The surface this nanobody covered was a largely hydrophobic helical face, with neighbouring strands and loops, on the plasmid stabilization system protein ParE from Brevundimonas. All verdicts on binding here, like the structures behind them, came from computation rather than experiment.

Target sequence: MKVRLSAQARTDLLGHIAWLDDRSPSAADRAEAAIYLAIDLLTLFPLSGSSCADSTRQFPVRFGRDGYVLRYQVMPDHLLVRRIFHSRQERD

Starting nanobody: QVQLQESGGGLVQPGGSLRLSCAASGRISGKYAMSWFRQAPGKEREFVAVAFWVDGNTFYADSVQGRFTVSRDDAKNTVYLQMNSLKPEDTAVYYCAILIARGRFNSEVYWGQGTQVTVSS

The two are predicted to dock like this:
Amino acid sequence: MKVRLSAQARTDLLGHIAWLDDRSPSAADRAEAAIYLAIDLLTLFPLSGSSCADSTRQFPVRFGRDGYVLRYQVMPDHLLVRRIFHSRQERD
Amino acid sequence: QVQLQESGGGLVQPGGSLRLSCAASGRISGKYAMSWFRQAPGKEREFVAVAFWVDGNTFYADSVQGRFTVSRDDAKNTVYLQMNSLKPEDTAVYYCAILIARGRFNSEVYWGQGTQVTVSS
């Protein structure tokens, strides 16, 4: 299954990684890799995340005190990552 | 290049416990995720748990949260799934998989052959 990130999800990712990189480049590297590995796992088993409203699903990626939540949707021919929230971020 | 072998399955009564092992041969270094999946008769394979190479970075399916624990022993190249408070609906073949990062969206995936877990009185 192919993967696509929405424009907002790409912006989310870059912001989270930049924030970490300013504080700890090694933490940023580990977080980015964990997020990509989680997405690859979801391309193999798209229903692994918890169901949400609007036909979306969520998959948390814990990382030390920080964590992220992948908000995604299973499309007929790809996995669409809609958002990548920080675990304490309000999700509208 | 990586071979995975699960063990520790068996027959157990409801409320009982089992510990599954997934032993890796070959090199498992760098950035990776070791995951457990299961497949019950007549159902699709489903996610159970994952442990990332970073300590404490684990995640569980809602159906097993609080009952199952994944852990690693790097000295033995082994990941474990401790299963407590087992229920009949946990009956399945349990598979171990490892995803090894090789770039963005370019993981190598290796699967074990599975081990049977049966929860029945």

Residues are numbered sequentially along each chain, not by an antibody scheme. At the start, the binder's CDR1 and CDR2 met the target's helix between Asp29 and Leu41, CDR3 lay along it from Glu32 to Leu44, and framework residues covered the target's Phe45. Each trial altered the incumbent, the best design up to that point.

Trial 1 put tyrosine in place of Ile100 and tryptophan in place of Phe105, both in CDR3. The isoleucine had grazed the target's Leu37, and the phenylalanine had rested against its Val3, Tyr36 and Ile39. The variant's predicted grip was looser, so the starting design stayed. Tyr100 remained peripheral, while Trp105 added the target's Leu5. These contacts did not explain the decline, and neither swap could be singled out.

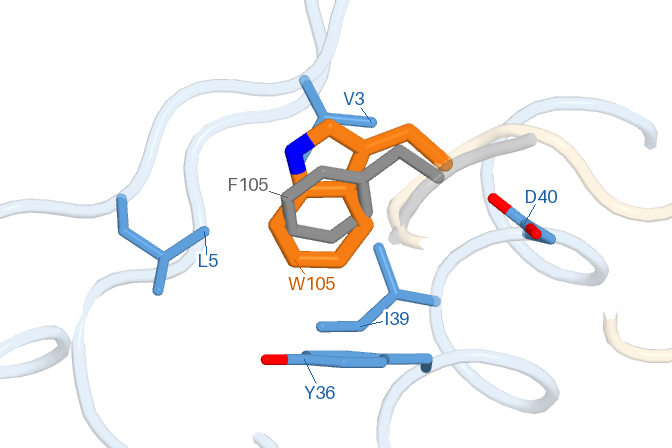
Tryptophan in place of Phe105 by the target's Val3, Leu5, Tyr36 and Ile39, with the old side chain gray, the new one orange and target residues blue. These views use one predicted model apiece and draw its polar contacts as dashes; some don't hold up in repeat predictions, and the text doesn't count them.

Trial 2 put glycine in place of Trp53, a CDR2 residue that had lain across the target's Arg30, Ala33, Ala34 and Leu37. With glycine, the binder was predicted to rank far below the incumbent. No reliable bound structure emerged. Removing the broad ring presumably uncovered that stretch of helix, and glycine may also have made the loop floppier.

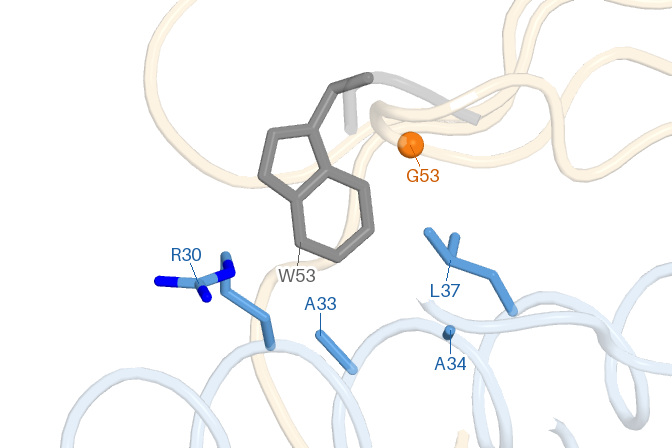
Glycine in place of Trp53, with the target's Arg30, Ala33, Ala34 and Leu37.

Trial 3 combined tyrosine in place of Phe52, in CDR2, with tryptophan in place of Phe105. Phe52 had touched the target's Ala34, Leu37 and Ala38, and Phe105 its Val3, Tyr36 and Ile39. The pair was a predicted impairment and was dropped. Tyr52 kept only Ala34, although Trp105 reached Leu5 and the binder's Asn57 gained a hydrogen bond to the target's Phe63 backbone. A hydroxyl may have fitted poorly on that nonpolar patch, but the tryptophan could also have been responsible.

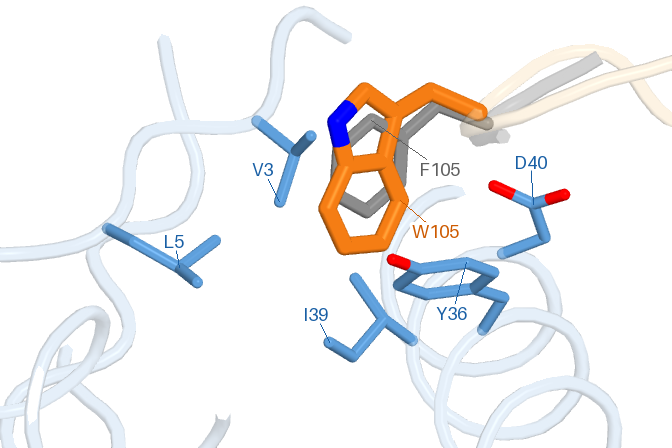
Tryptophan in place of Phe105, among the target's Val3, Leu5, Tyr36, Ile39 and Asp40.

Trial 4 put leucine in place of Lys31 in CDR1 and serine in place of Asn106 in CDR3. The lysine had formed a salt bridge with the target's Asp29 and leaned on Ala33, while the asparagine had only brushed Asp40. In this model, the swaps appeared to leave the binder far worse at binding. The complex could not be modelled with confidence. Leaving Asp29 without a polar partner was a plausible cause, though the serine was not tested separately.

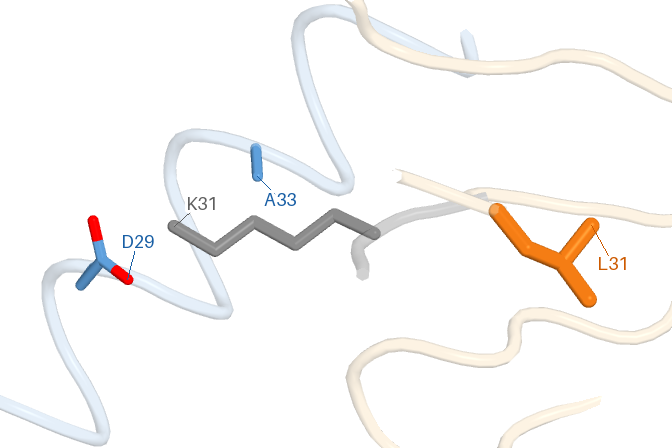
Leucine in place of Lys31, laid onto the earlier design's pose beside the target's Asp29 and Ala33.

Trial 5 put leucine in place of Ala101, whose methyl group in CDR3 had touched the target's Leu37. The swap was predicted to improve binding, and the variant became the incumbent. Leu101 kept Leu37 and extended to Ala33, while the binder's Val54 lost touch with the target's Phe63. The longer side chain seemed to bury hydrophobic helix surface that alanine could not reach.

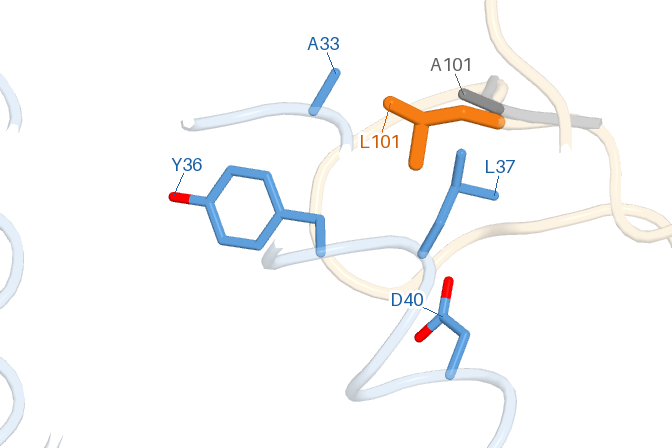
Leucine in place of Ala101, near the target's Ala33, Tyr36, Leu37 and Asp40.

Trial 6 put aspartate in place of Val54, a CDR2 residue then in faint contact with the target's Arg30. The variant's modelled grip was looser, and valine stayed. Asp54 formed a salt bridge with Arg30, and the binder's Asn106 gained a backbone hydrogen bond to the target's Asp40. The new bonds may not have repaid the cost of stripping water from a carboxylate.

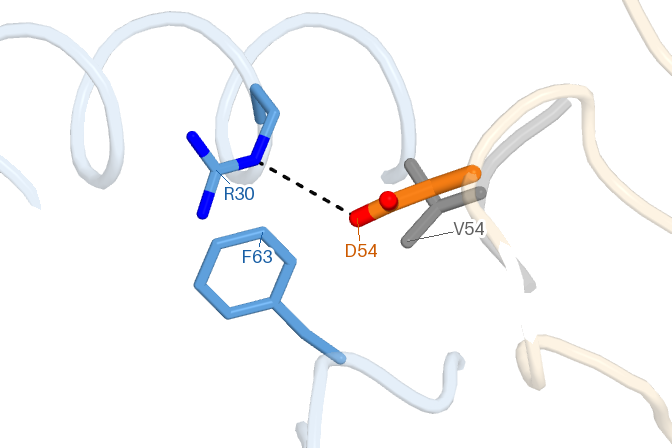
Aspartate in place of Val54, with the target's Arg30 and Phe63.

Trial 7 put tyrosine in place of Phe105, which in the incumbent nestled among the target's Val3, Leu5, Tyr36 and Ile39. With tyrosine, the binder was expected to rank alongside the incumbent, which was kept. The ring lost Leu5 but held the rest, suggesting that the patch tolerated a hydroxyl without rewarding it.

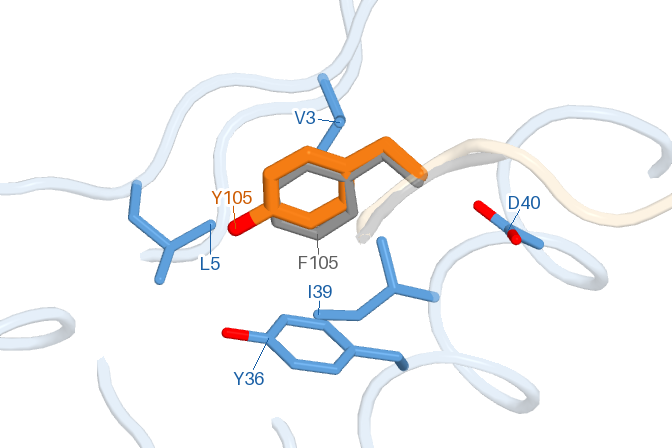
Tyrosine in place of Phe105, by the target's Val3, Leu5, Tyr36 and Ile39.

Trial 8 put arginine in place of Ser35 in CDR1 and tryptophan in place of Ser107 in CDR3. Ser35 had just reached the target's Leu41, and Ser107 had hydrogen-bonded to its Asp40 through both backbone and side chain. Together the swaps were a predicted impairment, and a large one. The variant had no dependable placement on the target. Arginine could have forced a charge against hydrophobic surface, or tryptophan could have disrupted the bonds to Asp40.

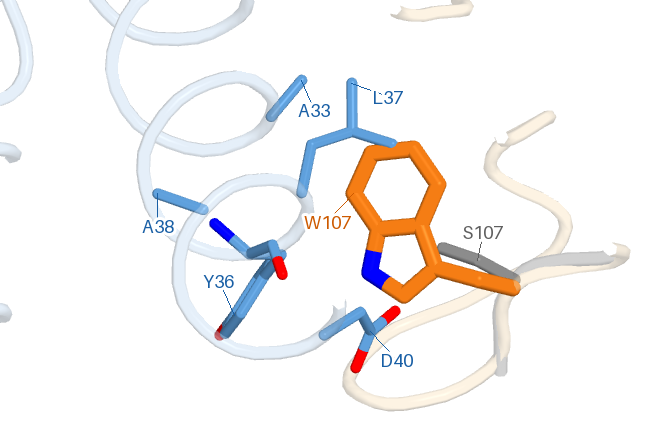
Tryptophan in place of Ser107, overlaid on the earlier design's pose near the target's Tyr36, Leu37 and Asp40.

Trial 9 put isoleucine in place of Leu101 and tryptophan in place of Phe105. The leucine had covered the target's Ala33 and Leu37, and the phenylalanine its Val3, Leu5, Tyr36 and Ile39. In this model, the binder appeared far worse at binding. Its position on the target was left uncertain. Earlier Trp105 variants had still docked, so isoleucine's branching next to the backbone may have been a poor fit, alone or together with the larger ring.

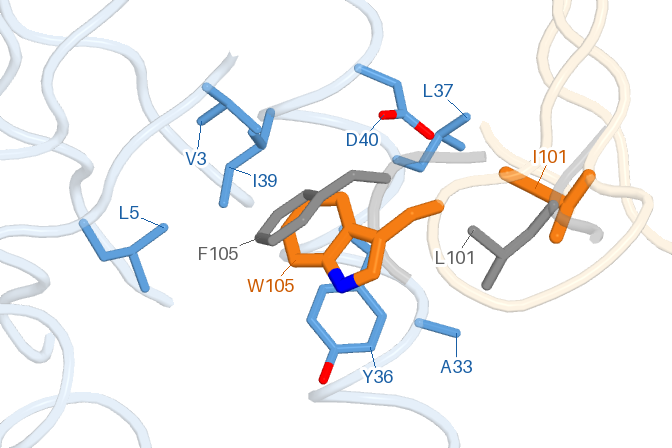
Isoleucine in place of Leu101 and tryptophan in place of Phe105, with the target's Val3, Leu5, Ala33, Tyr36, Leu37 and Ile39.

Trial 10 put tyrosine in place of Lys31 and methionine in place of Ser35. The lysine had paired with the target's Asp29 and touched Ala33, while the serine had skimmed Leu41. These CDR1 swaps were predicted to improve binding, and both were carried forward. Tyr31 hydrogen-bonded to Asp29 and lay against Asp29, Arg30 and Ala33, while Met35 met Leu41 and Phe45. The binder's Trp53 withdrew from the target's Arg30, Ala33 and Ala34, its Val54 settled on Arg30 and Ala34, and its Phe47 reached Phe45. Broader packing that still gave Asp29 a partner was a likely reason, but credit could not be divided.

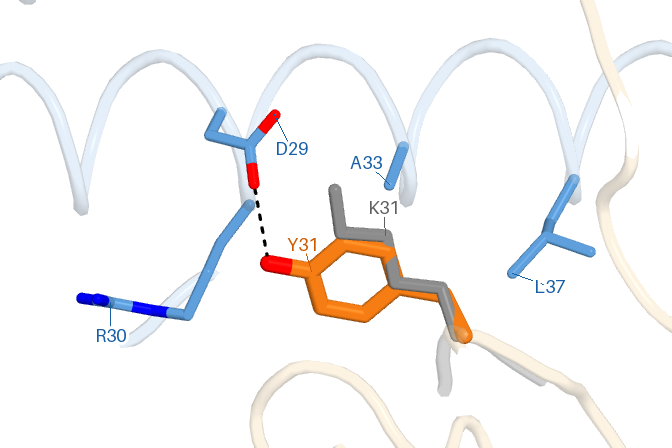
Tyrosine in place of Lys31, beside the target's Asp29, Arg30, Ala33 and Leu37.

Trial 11 put phenylalanine in place of Val50, in CDR2, and tryptophan in place of Phe105. Val50 had sat on the target's Leu41, and Phe105 against its Val3, Leu5, Tyr36 and Ile39. The predicted grip was looser, so the incumbent stood. Both larger rings merely kept the old partners. The binder's Phe52 shifted from the target's Ala38 to Ala33 and Ala34, and its Leu101 gained Tyr36, but its Val54 lost Ala34 and its Leu99 lost Leu44. The extra bulk may have displaced well-seated neighbours.

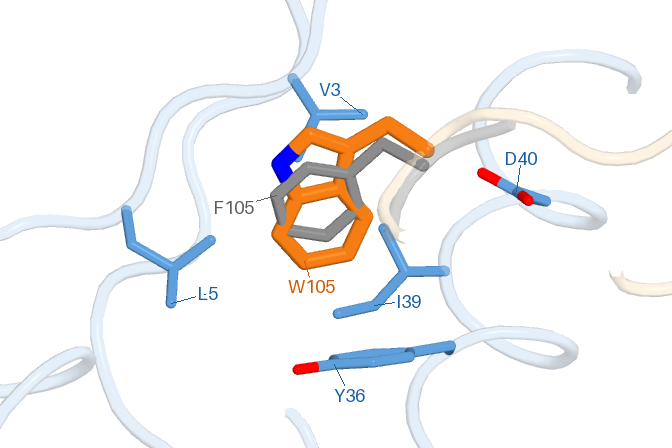
Tryptophan in place of Phe105, shown with the target's Val3, Leu5, Tyr36 and Ile39.

Trial 12 put tyrosine in place of Asp55 and leucine in place of Phe105. Asp55, in CDR2, had touched the target's Phe63 and hydrogen-bonded to the Gly64 backbone, while Phe105 had occupied the patch of Val3, Leu5, Tyr36 and Ile39. The variant was predicted to rank level with the incumbent and was not adopted. Tyr55 bonded to the backbones of the target's Ala27 and Ala31 and touched Arg30, Ala34 and Phe63. Leu105 gave up Leu5, and the binder's Arg104 gained a salt bridge to the target's Glu32. Gains and losses may have cancelled.

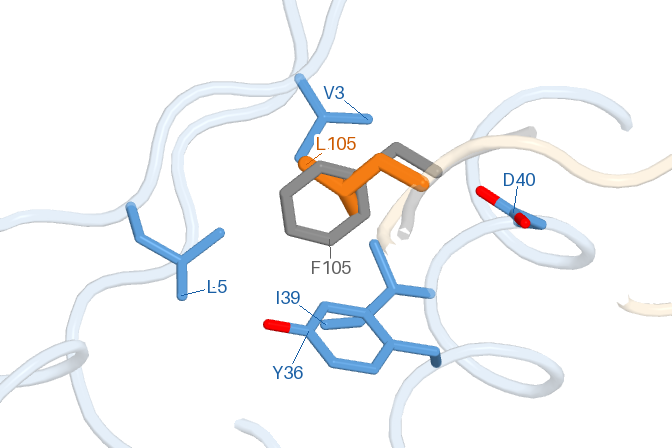
Leucine in place of Phe105, near the target's Val3, Leu5, Tyr36 and Ile39.

Trial 13 put phenylalanine in place of Tyr31 and isoleucine in place of Arg104 in CDR3. Tyr31 had bonded to the target's Asp29 and covered Arg30 and Ala33, while Arg104 had both hydrogen-bonded to Tyr36 and lain against it. This was a computed impairment, and the incumbent remained. Phe31 lost Asp29 entirely, and Ile104 touched Tyr36 without bonding. The binder's Leu99 traded the target's Leu44 for Leu37, and its Val54 left Ala34. Either missing hydrogen bond could have mattered.

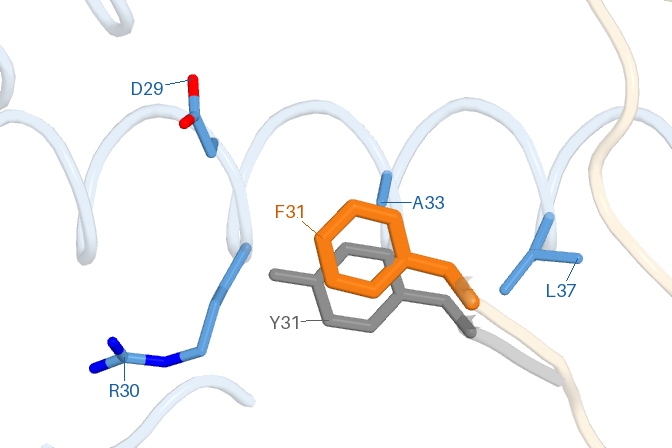
Phenylalanine in place of Tyr31, with the target's Asp29, Arg30, Ala33 and Leu37.

Trial 14 put alanine in place of Tyr31 and proline in place of Arg104, residues that had engaged the target's Asp29, Arg30 and Ala33, and its Tyr36, respectively. In this model, the binder appeared far worse at binding. No trustworthy complex was obtained. Alanine offered neither ring nor hydroxyl, and proline restricted the CDR3 backbone, but this trial could not separate their effects.

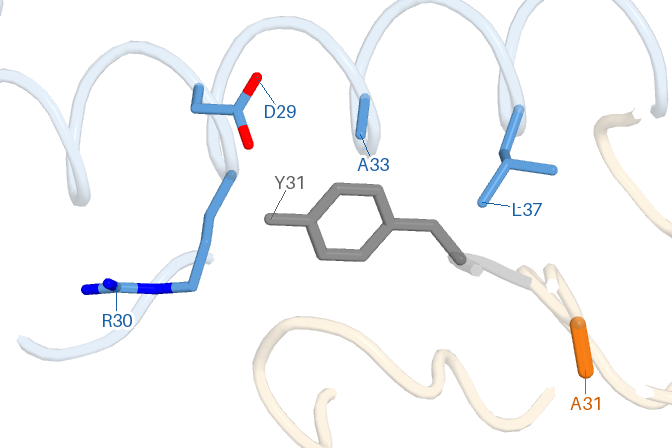
Alanine in place of Tyr31, superposed on the earlier design's pose by the target's Asp29, Arg30, Ala33 and Leu37.

Trial 15 put glycine in place of Asp55, which had met the target's Phe63 and the Gly64 backbone. The swap was expected to make no difference to binding, and aspartate was retained. Gly55 made only glancing contact with the target's Arg62 and Gly64, so the aspartate's interactions seemed to contribute little on balance.

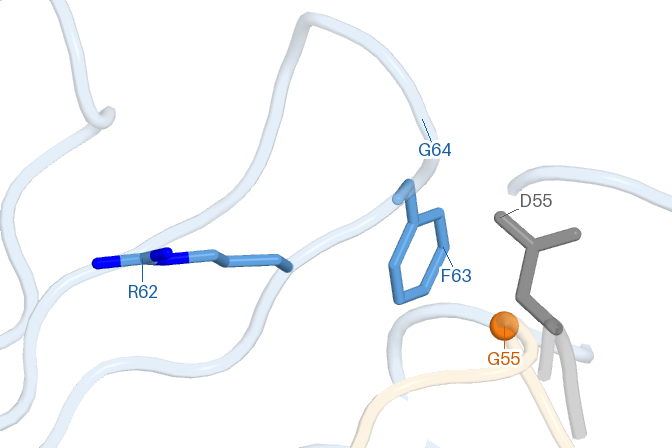
Glycine in place of Asp55, beside the target's Arg62, Phe63 and Gly64.

Trial 16 put isoleucine in place of Asn57, a CDR2 residue that had rested on the target's Arg62 and hydrogen-bonded to its backbone. The computed grip was looser, and the swap was discarded. Ile57 touched Arg62 and Phe63 without that bond. The binder's Trp53 returned to the target's Arg30, Ala33 and Ala34, but its Tyr31 lost the bond to Asp29, its Met35 lost Phe45 and its Phe47 lost Leu41. The branched side chain may have nudged the whole binder out of position.

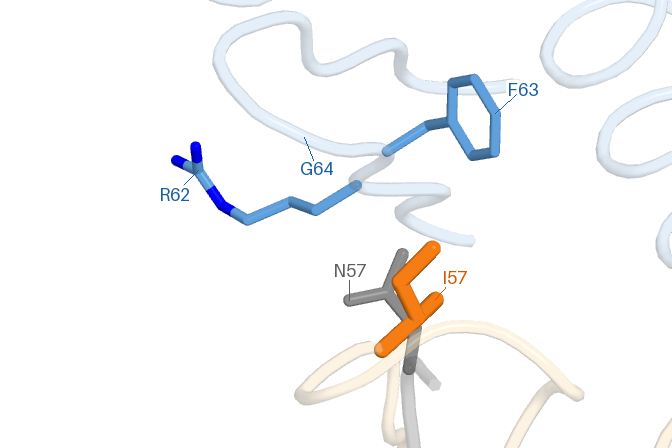
Isoleucine in place of Asn57, with the target's Arg62, Phe63 and Gly64.

Trial 17 put glycine in place of Asn57 and proline in place of Arg104. The old residues had hydrogen-bonded to the target's Arg62 backbone and Tyr36, respectively. With both swaps, the binder was predicted to rank above the incumbent, and it took over. Gly57 scarcely met Arg62, Pro104 lay against Tyr36, and the binder's Leu101 also reached Tyr36. Glycine may have relieved crowding, or proline may have steadied CDR3. Neither was tested alone, but the result suggested that the declines in trials 13 and 14 owed more to position 31 than to 104.

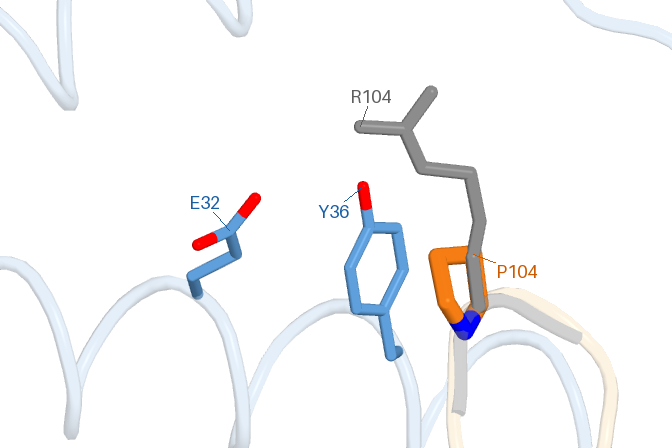
Proline in place of Arg104, near the target's Glu32 and Tyr36.

That design was the best overall, carrying Tyr31, Met35, Gly57, Leu101 and Pro104. Its interface was modelled with confidence, and it was predicted to bind far better than the start.

Final sequence: QVQLQESGGGLVQPGGSLRLSCAASGRISGYYAMMWFRQAPGKEREFVAVAFWVDGGTFYADSVQGRFTVSRDDAKNTVYLQMNSLKPEDTAVYYCAILILRGPFNSEVYWGQGTQVTVSS

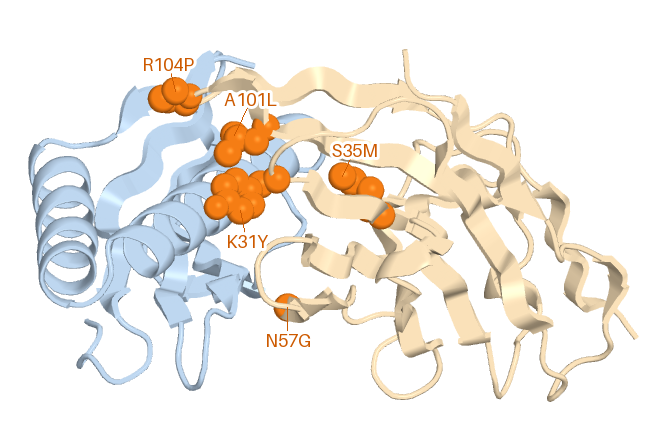
The whole final complex, with the target pale blue, the binder pale orange and side chains that differ from the start as orange spheres.

The predictions favored broad hydrophobic cover of the target's helix. Leucine at binder position 101 suited the target's Ala33 and Leu37, backed by the binder's Phe52 and Leu99. The binder's Met35, Phe47 and Val50 surrounded the target's Leu41, while its Phe37 and Arg45 covered Phe45. At position 105, phenylalanine fitted the target's Val3, Leu5, Tyr36 and Ile39, and tyrosine did about as well.

The favored polar contacts were a donor at binder position 31 for the target's Asp29, with tyrosine in the best design, and Ser107 for the target's Asp40. Position 55 was permissive, and glycine at 57 with proline at 104 was favored as a pair.

Swaps to avoid, judging by the predictions for single changes, were aspartate at 54, isoleucine at 57 and glycine at 53, the last tested only before Trp53 shifted. Tryptophan at 105 and nonpolar residues at 31 appeared only in weaker-ranked designs, though always alongside another swap.